# Substitutions in a minibinder against a winged helix-turn-helix regulator

The target is a winged helix-turn-helix transcriptional regulator from Alphaproteobacteria, or possibly one domain of it: MVVQNYYNPKDYKLLIENNFSEIWFQFLYFEIMRSRDCVKFMHNNPNSYLILQVISWHHGLVLLSEHKNQDRKNFVKKWEASNKSKTNSDKKLTYSLVSELTSLSVETIRRHVKKLIDEGWVSYTKKQGISYKPNIGNSKKMTENLNPKEIERFIQLLSYIDKIKSRHET

The starting design is a 65-residue minibinder: MKLSKEEFEEFVKQGKEAKEVLKEFRKNKKMSAKADFLSQALLFYIGNFGDHPELRDKLIEILES

Modelled complex:
Amino acid sequence: MVVQNYYNPKDYKLLIENNFSEIWFQFLYFEIMRSRDCVKFMHNNPNSYLILQVISWHHGLVLLSEHKNQDRKNFVKKWEASNKSKTNSDKKLTYSLVSELTSLSVETIRRHVKKLIDEGWVSYTKKQGISYKPNIGNSKKMTENLNPKEIERFIQLLSYIDKIKSRHET
Amino acid sequence: MKLSKEEFEEFVKQGKEAKEVLKEFRKNKKMSAKADFLSQALLFYIGNFGDHPELRDKLIEILES
Repeated sequence: MVVQNYYNPKDYKLLIENNFSEIWFQFLYFEIMRSRDCVKFMHNNPNSYLILQVISWHHGLVLLSEHKNQDRKNFVKKWEASNKSKTNSDKKLTYSLVSELTSLSVETIRRHVKKLIDEGWVSYTKKQGISYKPNIGNSKKMTENLNPKEIERFIQLLSYIDKIKSRHET
Repeated sequence: MKLSKEEFEEFVKQGKEAKEVLKEFRKNKKMSAKADFLSQALLFYIGNFGDHPELRDKLIEILES
């Protein structure tokens, strides 16, 4: 890779603005297809998926604060092995915080988290808050079925952007 | 700036796939409003394919059928 080929944010802004219809069509295609994959993954319950995404993202932030950035293989390994919220504490994930992050009511969050607990995705205690703790089957579904599809679709979008970028560099 | 045959066919394939997903979403009462928004957003950006009027017309036909 040639270091001088890095695009800065200003270059990406111009690229998107100058090729807006084509790039944004591809972005919307990515969004539509990923949304279907995610909603289907959560048995056609988009609120459950959104809430699980926030909980998973929080789990990932804790892992990142404890470990350096890693390739996917090692990250998945730590993700699957982790059952500790090293939450300090001032950042534990409460029903109110998830409500704020999702714009869903606290009552909606409580109902969906109860369902996610029953399905083996998350746990809750007053001391630790909401924690991502999937059972083995759910962990495999995430890492073997959903996430590889997410990566494939994201690569399609990135490849298209790189193609547009190449038109302007020749 | 002409699209290659392969590029044209890929856009058409993607439009057909998106239409089918949006039909699935419309059957899901929690996704129906999102499907309407995404359909309108797609049609808006497709309408701005001024450099590719044949593709534009084909994609509109697909999404409105």

The site centres on a target helix whose F20, W24, F25, L28, Y29 and I32 offer a largely hydrophobic surface to the binder's first two helices. Target E22, K163 and R167 supply charge at one end, while target R36 and the region around N44 and P46 mark the other. All structures and binding outcomes here are computed predictions, not assay results. Each mutant is made from and compared with the parent sequence, the best design up to that point.

## K34S+H52N

Set against the parent sequence, K34S+H52N is predicted to bind about the same. Binder K34, in helix 2, hydrogen-bonds to target S35, and loop residue H52 to target E22. Neither replacement keeps a steady contact, which suggests that these bonds contribute little. The parent sequence stands.

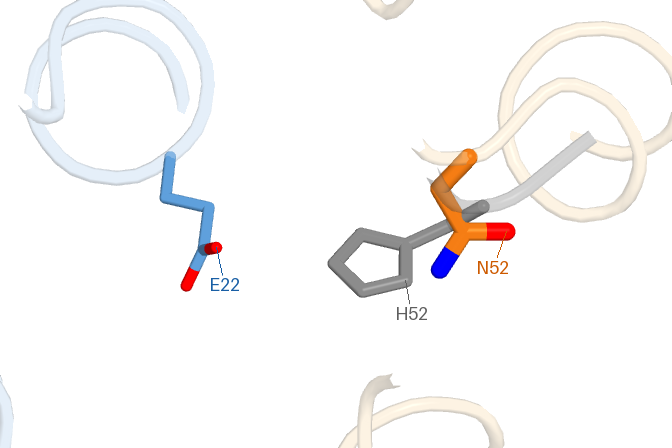
H52N beside target E22, with the old side chain in gray, the new one in orange and the target in blue. Throughout, dashed lines are the polar contacts of just the one model drawn; the text follows the consensus of the predictions, so the two can differ.

## K30N

K30N, applied to this binder, yields a predicted equivalent of the parent sequence and is not kept. Asparagine rests against target P46 as the loop lysine does. The salt bridge from binder E24 to target R36 disappears without evident cost.

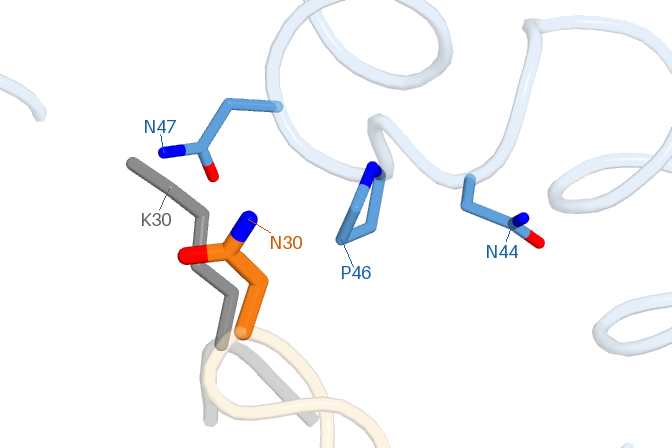
K30N with target N44, P46 and N47.

## A41I

The computed affinity of A41I seems about that of the parent sequence, which is retained. In helix 2, alanine only grazes target L28, whereas isoleucine packs against it. However, binder L38 and L42 lose contact with target I32, and binder F49 with target E22, so gain and losses may cancel.

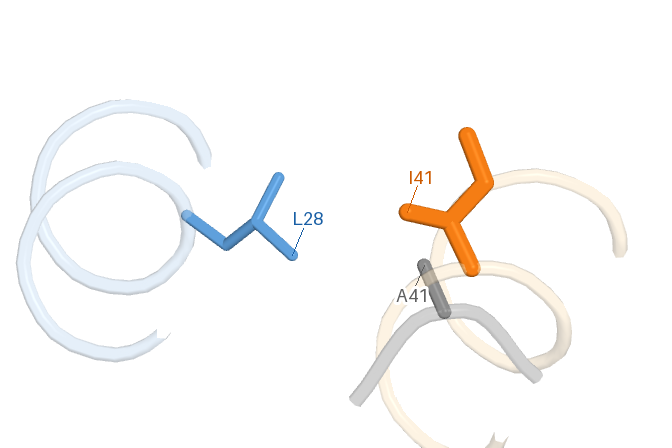
A41I with target L28.

## F11T+L42I

Once F11T+L42I is introduced, the binder is predicted to hold the target more loosely. In the parent sequence, F11 of helix 1 meets target F25 and Y160, and L42 of helix 2 meets target F25, L28 and I32. The mutant cannot be placed reliably and is discarded. Removing the ring or adding a branch near the backbone could each disturb this hydrophobic cluster.

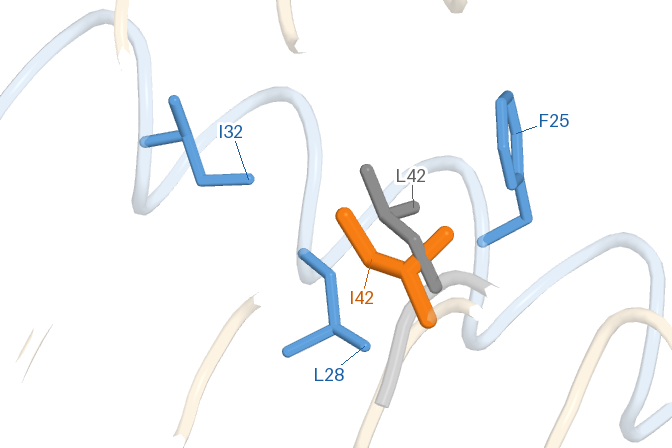
L42I with target F25, L28 and I32.

## Q14F+K30H

When Q14F+K30H is modelled, the complex is destabilized, and the pair is dropped. Binder Q14, in helix 1, hydrogen-bonds to target Q26 and lies against Y29, while binder K30 touches target P46. Phenylalanine cannot make that hydrogen bond, but the mutant has no dependable binding geometry, so neither substitution can be singled out.

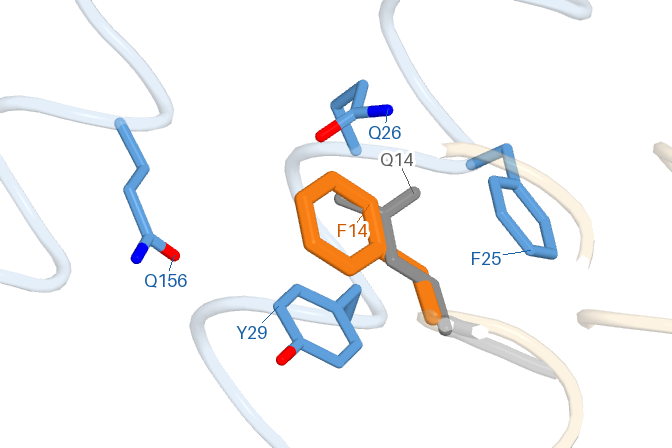
Q14F with target F25, Q26, Y29 and Q156.

## F49Y

Next to the parent sequence, F49Y is expected to bind about equally well. The loop phenylalanine contacts target S21, E22 and F25, whereas tyrosine only brushes S21, and binder E24 loses its bridge to target R36. These contacts appear dispensable, and the parent sequence is unchanged.

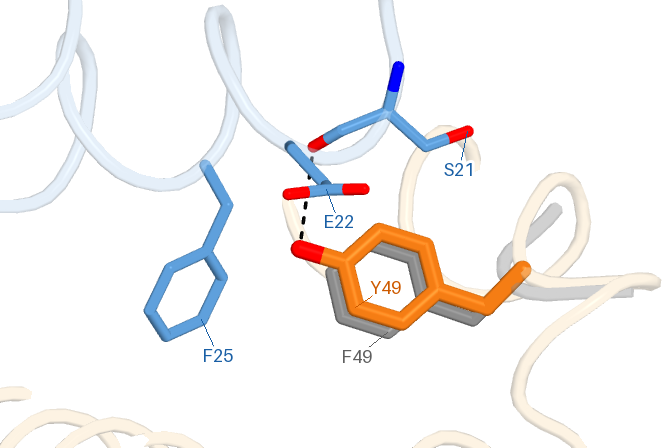
F49Y with target S21, E22 and F25.

## F11Y+M31Y+Y45F+D57S

This mutant and the parent sequence are predicted to bind much alike, so nothing is carried forward. Binder Y11 keeps its predecessor's packing and adds hydrogen bonds to target E22 and Y160. Loop residue Y31 stays on target V39 and P46 and bonds to the N44 backbone. Binder F45, like tyrosine, covers target F20, W24 and L28, and position 57 makes no steady contact either way. Loss of the salt bridge from binder E7 to target K163 may offset the new bonds.

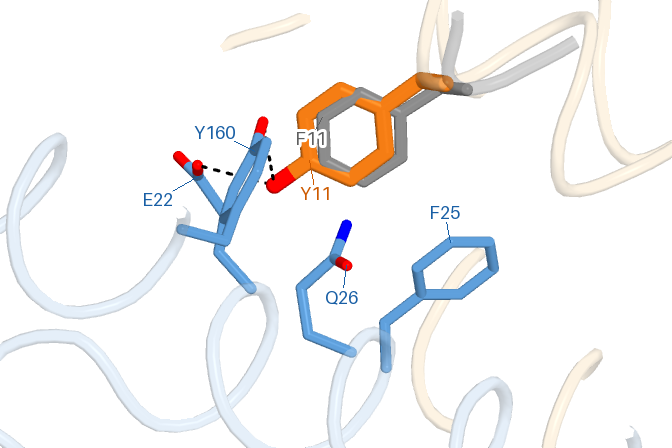
F11Y with target E22, F25, Q26 and Y160.

## M1F+E24D+L38F+L42K

Applied together, these substitutions yield a looser predicted binder, which has no well-defined placement and is set aside. In the parent sequence, M1 touches target R167, E24 pairs with target R36, and L38 and L42 share target I32. Burying lysine's charge at position 42 is a plausible cause, although it is not tested alone.

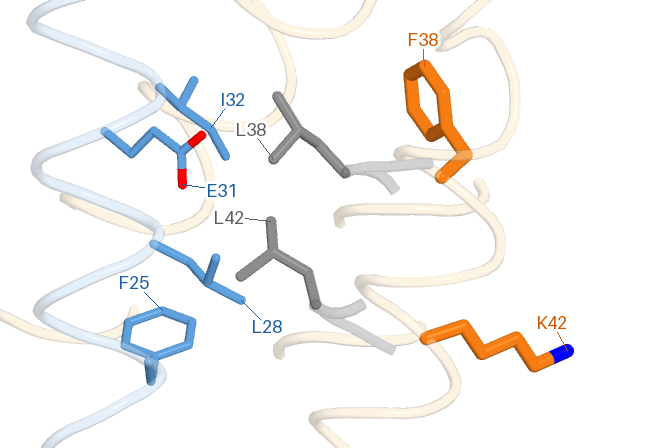
L42K and L38F, laid onto the parent sequence's pose, with target F25, L28, E31 and I32.

## F25Y+L42I

The computed affinity of F25Y+L42I is lower than that of the parent sequence, which stays. Binder F25, in helix 1, lies against target S35 and R36, but the mutant's contacts cannot be assigned with confidence. L42I recurs from an earlier weakened mutant, hinting that leucine's shape matters, though the added hydroxyl may also contribute.

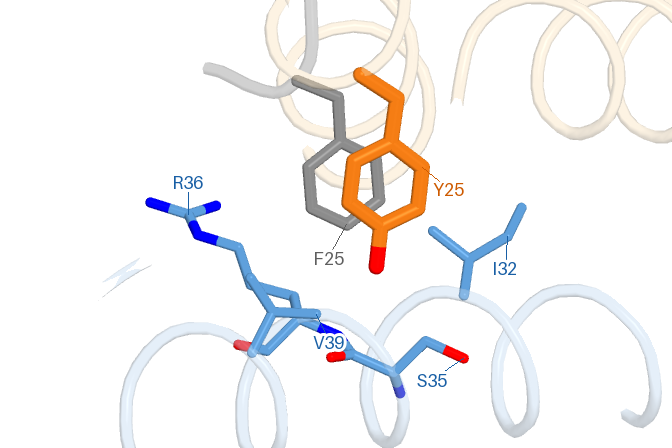
Binder F25Y with target I32, S35, R36 and V39.

## F49Q

With F49Q in place, the binder is predicted to bind much as before, and the substitution is not retained. Glutamine keeps target S21 but gives up E22 and F25. Binder F11 gains target Q26, while binder E24 and N48 lose their links to target R36 and S21, respectively. Position 49 apparently does not need a ring.

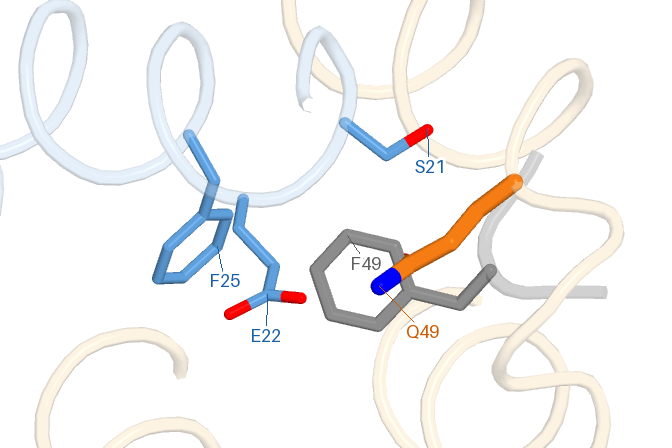
F49Q with target S21, E22 and F25.

## E7Q+M31L

When E7Q+M31L is modelled, the stability of the complex is essentially unaffected, and the parent sequence remains. Leucine preserves methionine's packing against target V39 and P46. Neutralizing E7, in helix 1, removes salt bridges to target K163 and R167, which may be worth little because water competes for such charges.

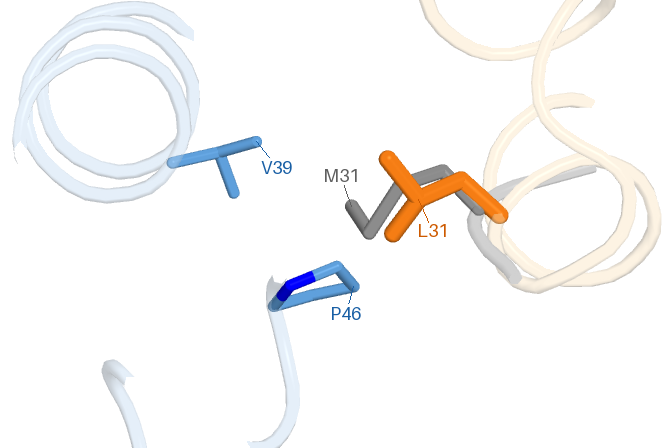
M31L with target V39 and P46.

## G15D+I46V+N48T+F49Y

Beside the parent sequence, this mutant is predicted to bind worse and is rejected. Its position on the target is uncertain. In the parent sequence, G15 skims target F25, I46 packs against that ring, and the N48 backbone bonds to target S21. Since F49Y alone is tolerated, suspicion falls on the other substitutions or their combination, perhaps on placing aspartate beside a hydrophobic ring.

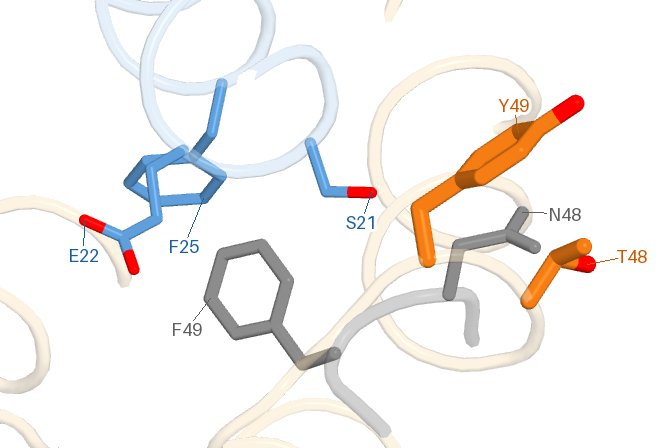
F49Y and N48T, laid onto the parent sequence's pose, with target S21, E22 and F25.

## M1H+H52Y

Against the parent sequence, M1H+H52Y is predicted to bind far more tightly, and it becomes the new parent sequence. Histidine at the binder's N terminus keeps the packing against target R167 and adds a hydrogen bond to it. Binder Y52 retains a hydrogen bond to target E22 and adds packing. Polar rings may suit these charged residues by engaging both their tips and their carbon stems, but the credit cannot be divided.

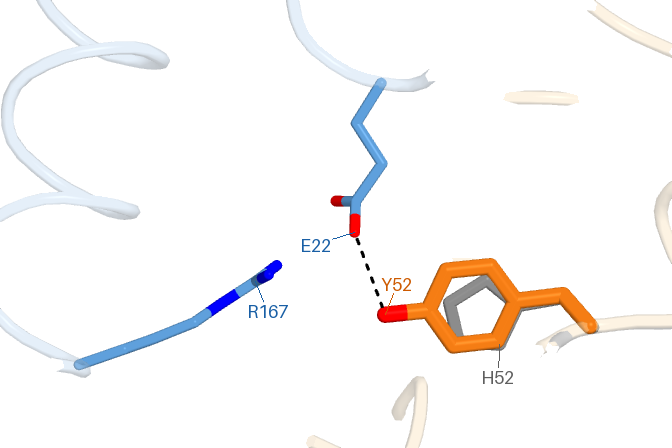
H52Y with target E22 and R167.

## Y45A

Y45A, applied to the new parent sequence, yields a tighter predicted binder and is carried forward. The helix 2 tyrosine spans target F20, W24 and L28. Alanine keeps only W24 of these, but its backbone hydrogen-bonds to target S21. Binder A18 and A41 now reach target I32 and L28, respectively, although binder L42 leaves I32. Since phenylalanine here belongs to a neutral mutant, the benefit may come from shedding the whole ring and letting the helices settle closer.

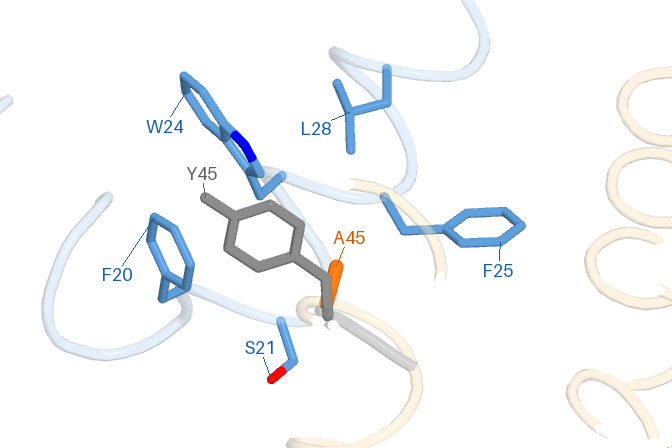
Y45A with target F20, S21, W24, F25 and L28.

## G15A+A18V+K30Q+E54K

The computed affinity of this mutant is higher again, making it the parent sequence. In helix 1, V18 extends alanine's contact with target I32 to Y29. Binder Q30 stays on target P46 and adds hydrogen bonds to N45 and the N47 backbone. Binder A15 still only grazes target F25, and position 54 has no steady contact.

Elsewhere, binder N28 gains target P46 and binder L42 regains target I32. Binder F11 and L22 lose target Y160 and I32, respectively, and Y52 loses its hydrogen bond to target E22. V18 and Q30 are plausible contributors, but neither is isolated.

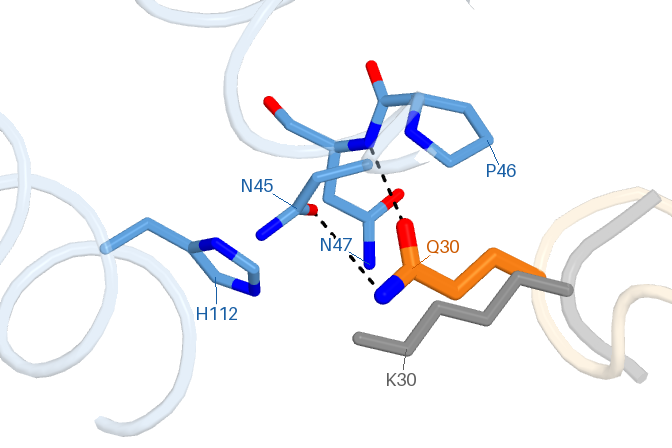
K30Q with target N45, P46, N47 and H112.

## L38P

Once L38P is introduced, the binder is predicted to bind far more loosely, so leucine stays. Proline still touches target I32, binder K34 loses its bond to target S35, and binder E24 regains target R36. These small shifts do not explain so large a loss. More probably proline, which lacks a backbone amide hydrogen, destabilizes helix 2.

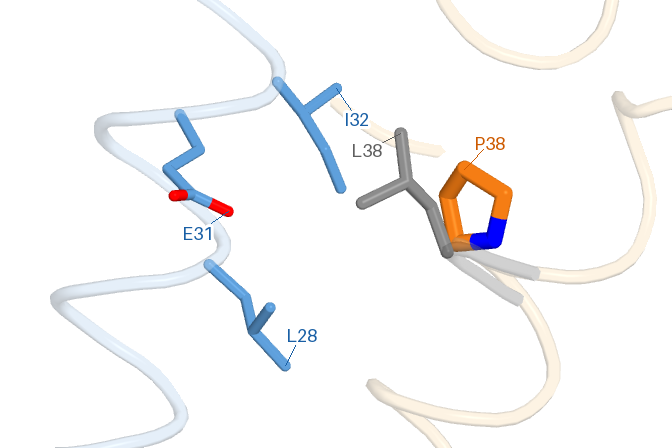
L38P with target L28, E31 and I32.

## The resulting design

The best design carries M1H+G15A+A18V+K30Q+Y45A+H52Y+E54K and is predicted, with a confidently modelled interface, to bind far better than the start: HKLSKEEFEEFVKQAKEVKEVLKEFRKNKQMSAKADFLSQALLFAIGNFGDYPKLRDKLIEILES

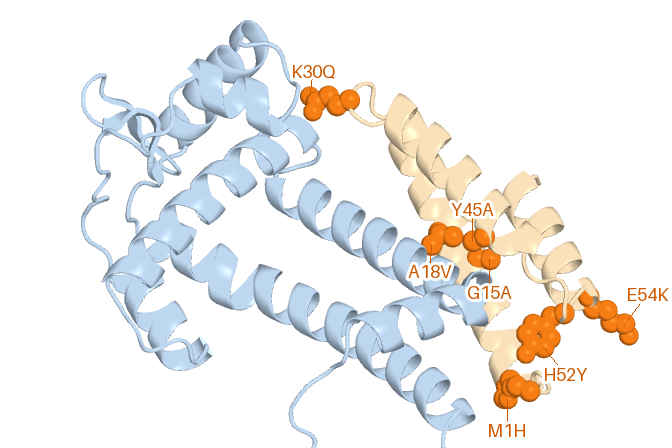
The whole final complex, with the target in pale blue, the binder in pale orange and side chains that differ from the start as orange spheres.

## What the target wants from a binder

The predictions favor a hydrophobic face over target F25, L28, Y29 and I32, built from an aromatic residue at binder position 11 and aliphatic residues at 18, 21, 38, 42 and 46. Position 45 does better with alanine than with tyrosine. Around this core, they favor side chains that combine packing with hydrogen bonding: glutamine at 14 and 30, and polar rings at 1 and 52. That evidence comes from combined substitutions, and the bond made by Y52 does not persist.

Binder positions 7, 31, 34, 41 and 49 tolerate the replacements tried, and the salt bridges seem expendable. The predictions argue most directly against proline at 38, within helix 2. More tentatively, they argue against replacing L42, removing the ring at 11, putting phenylalanine at 14 or placing charge against the hydrophobic centre of the site.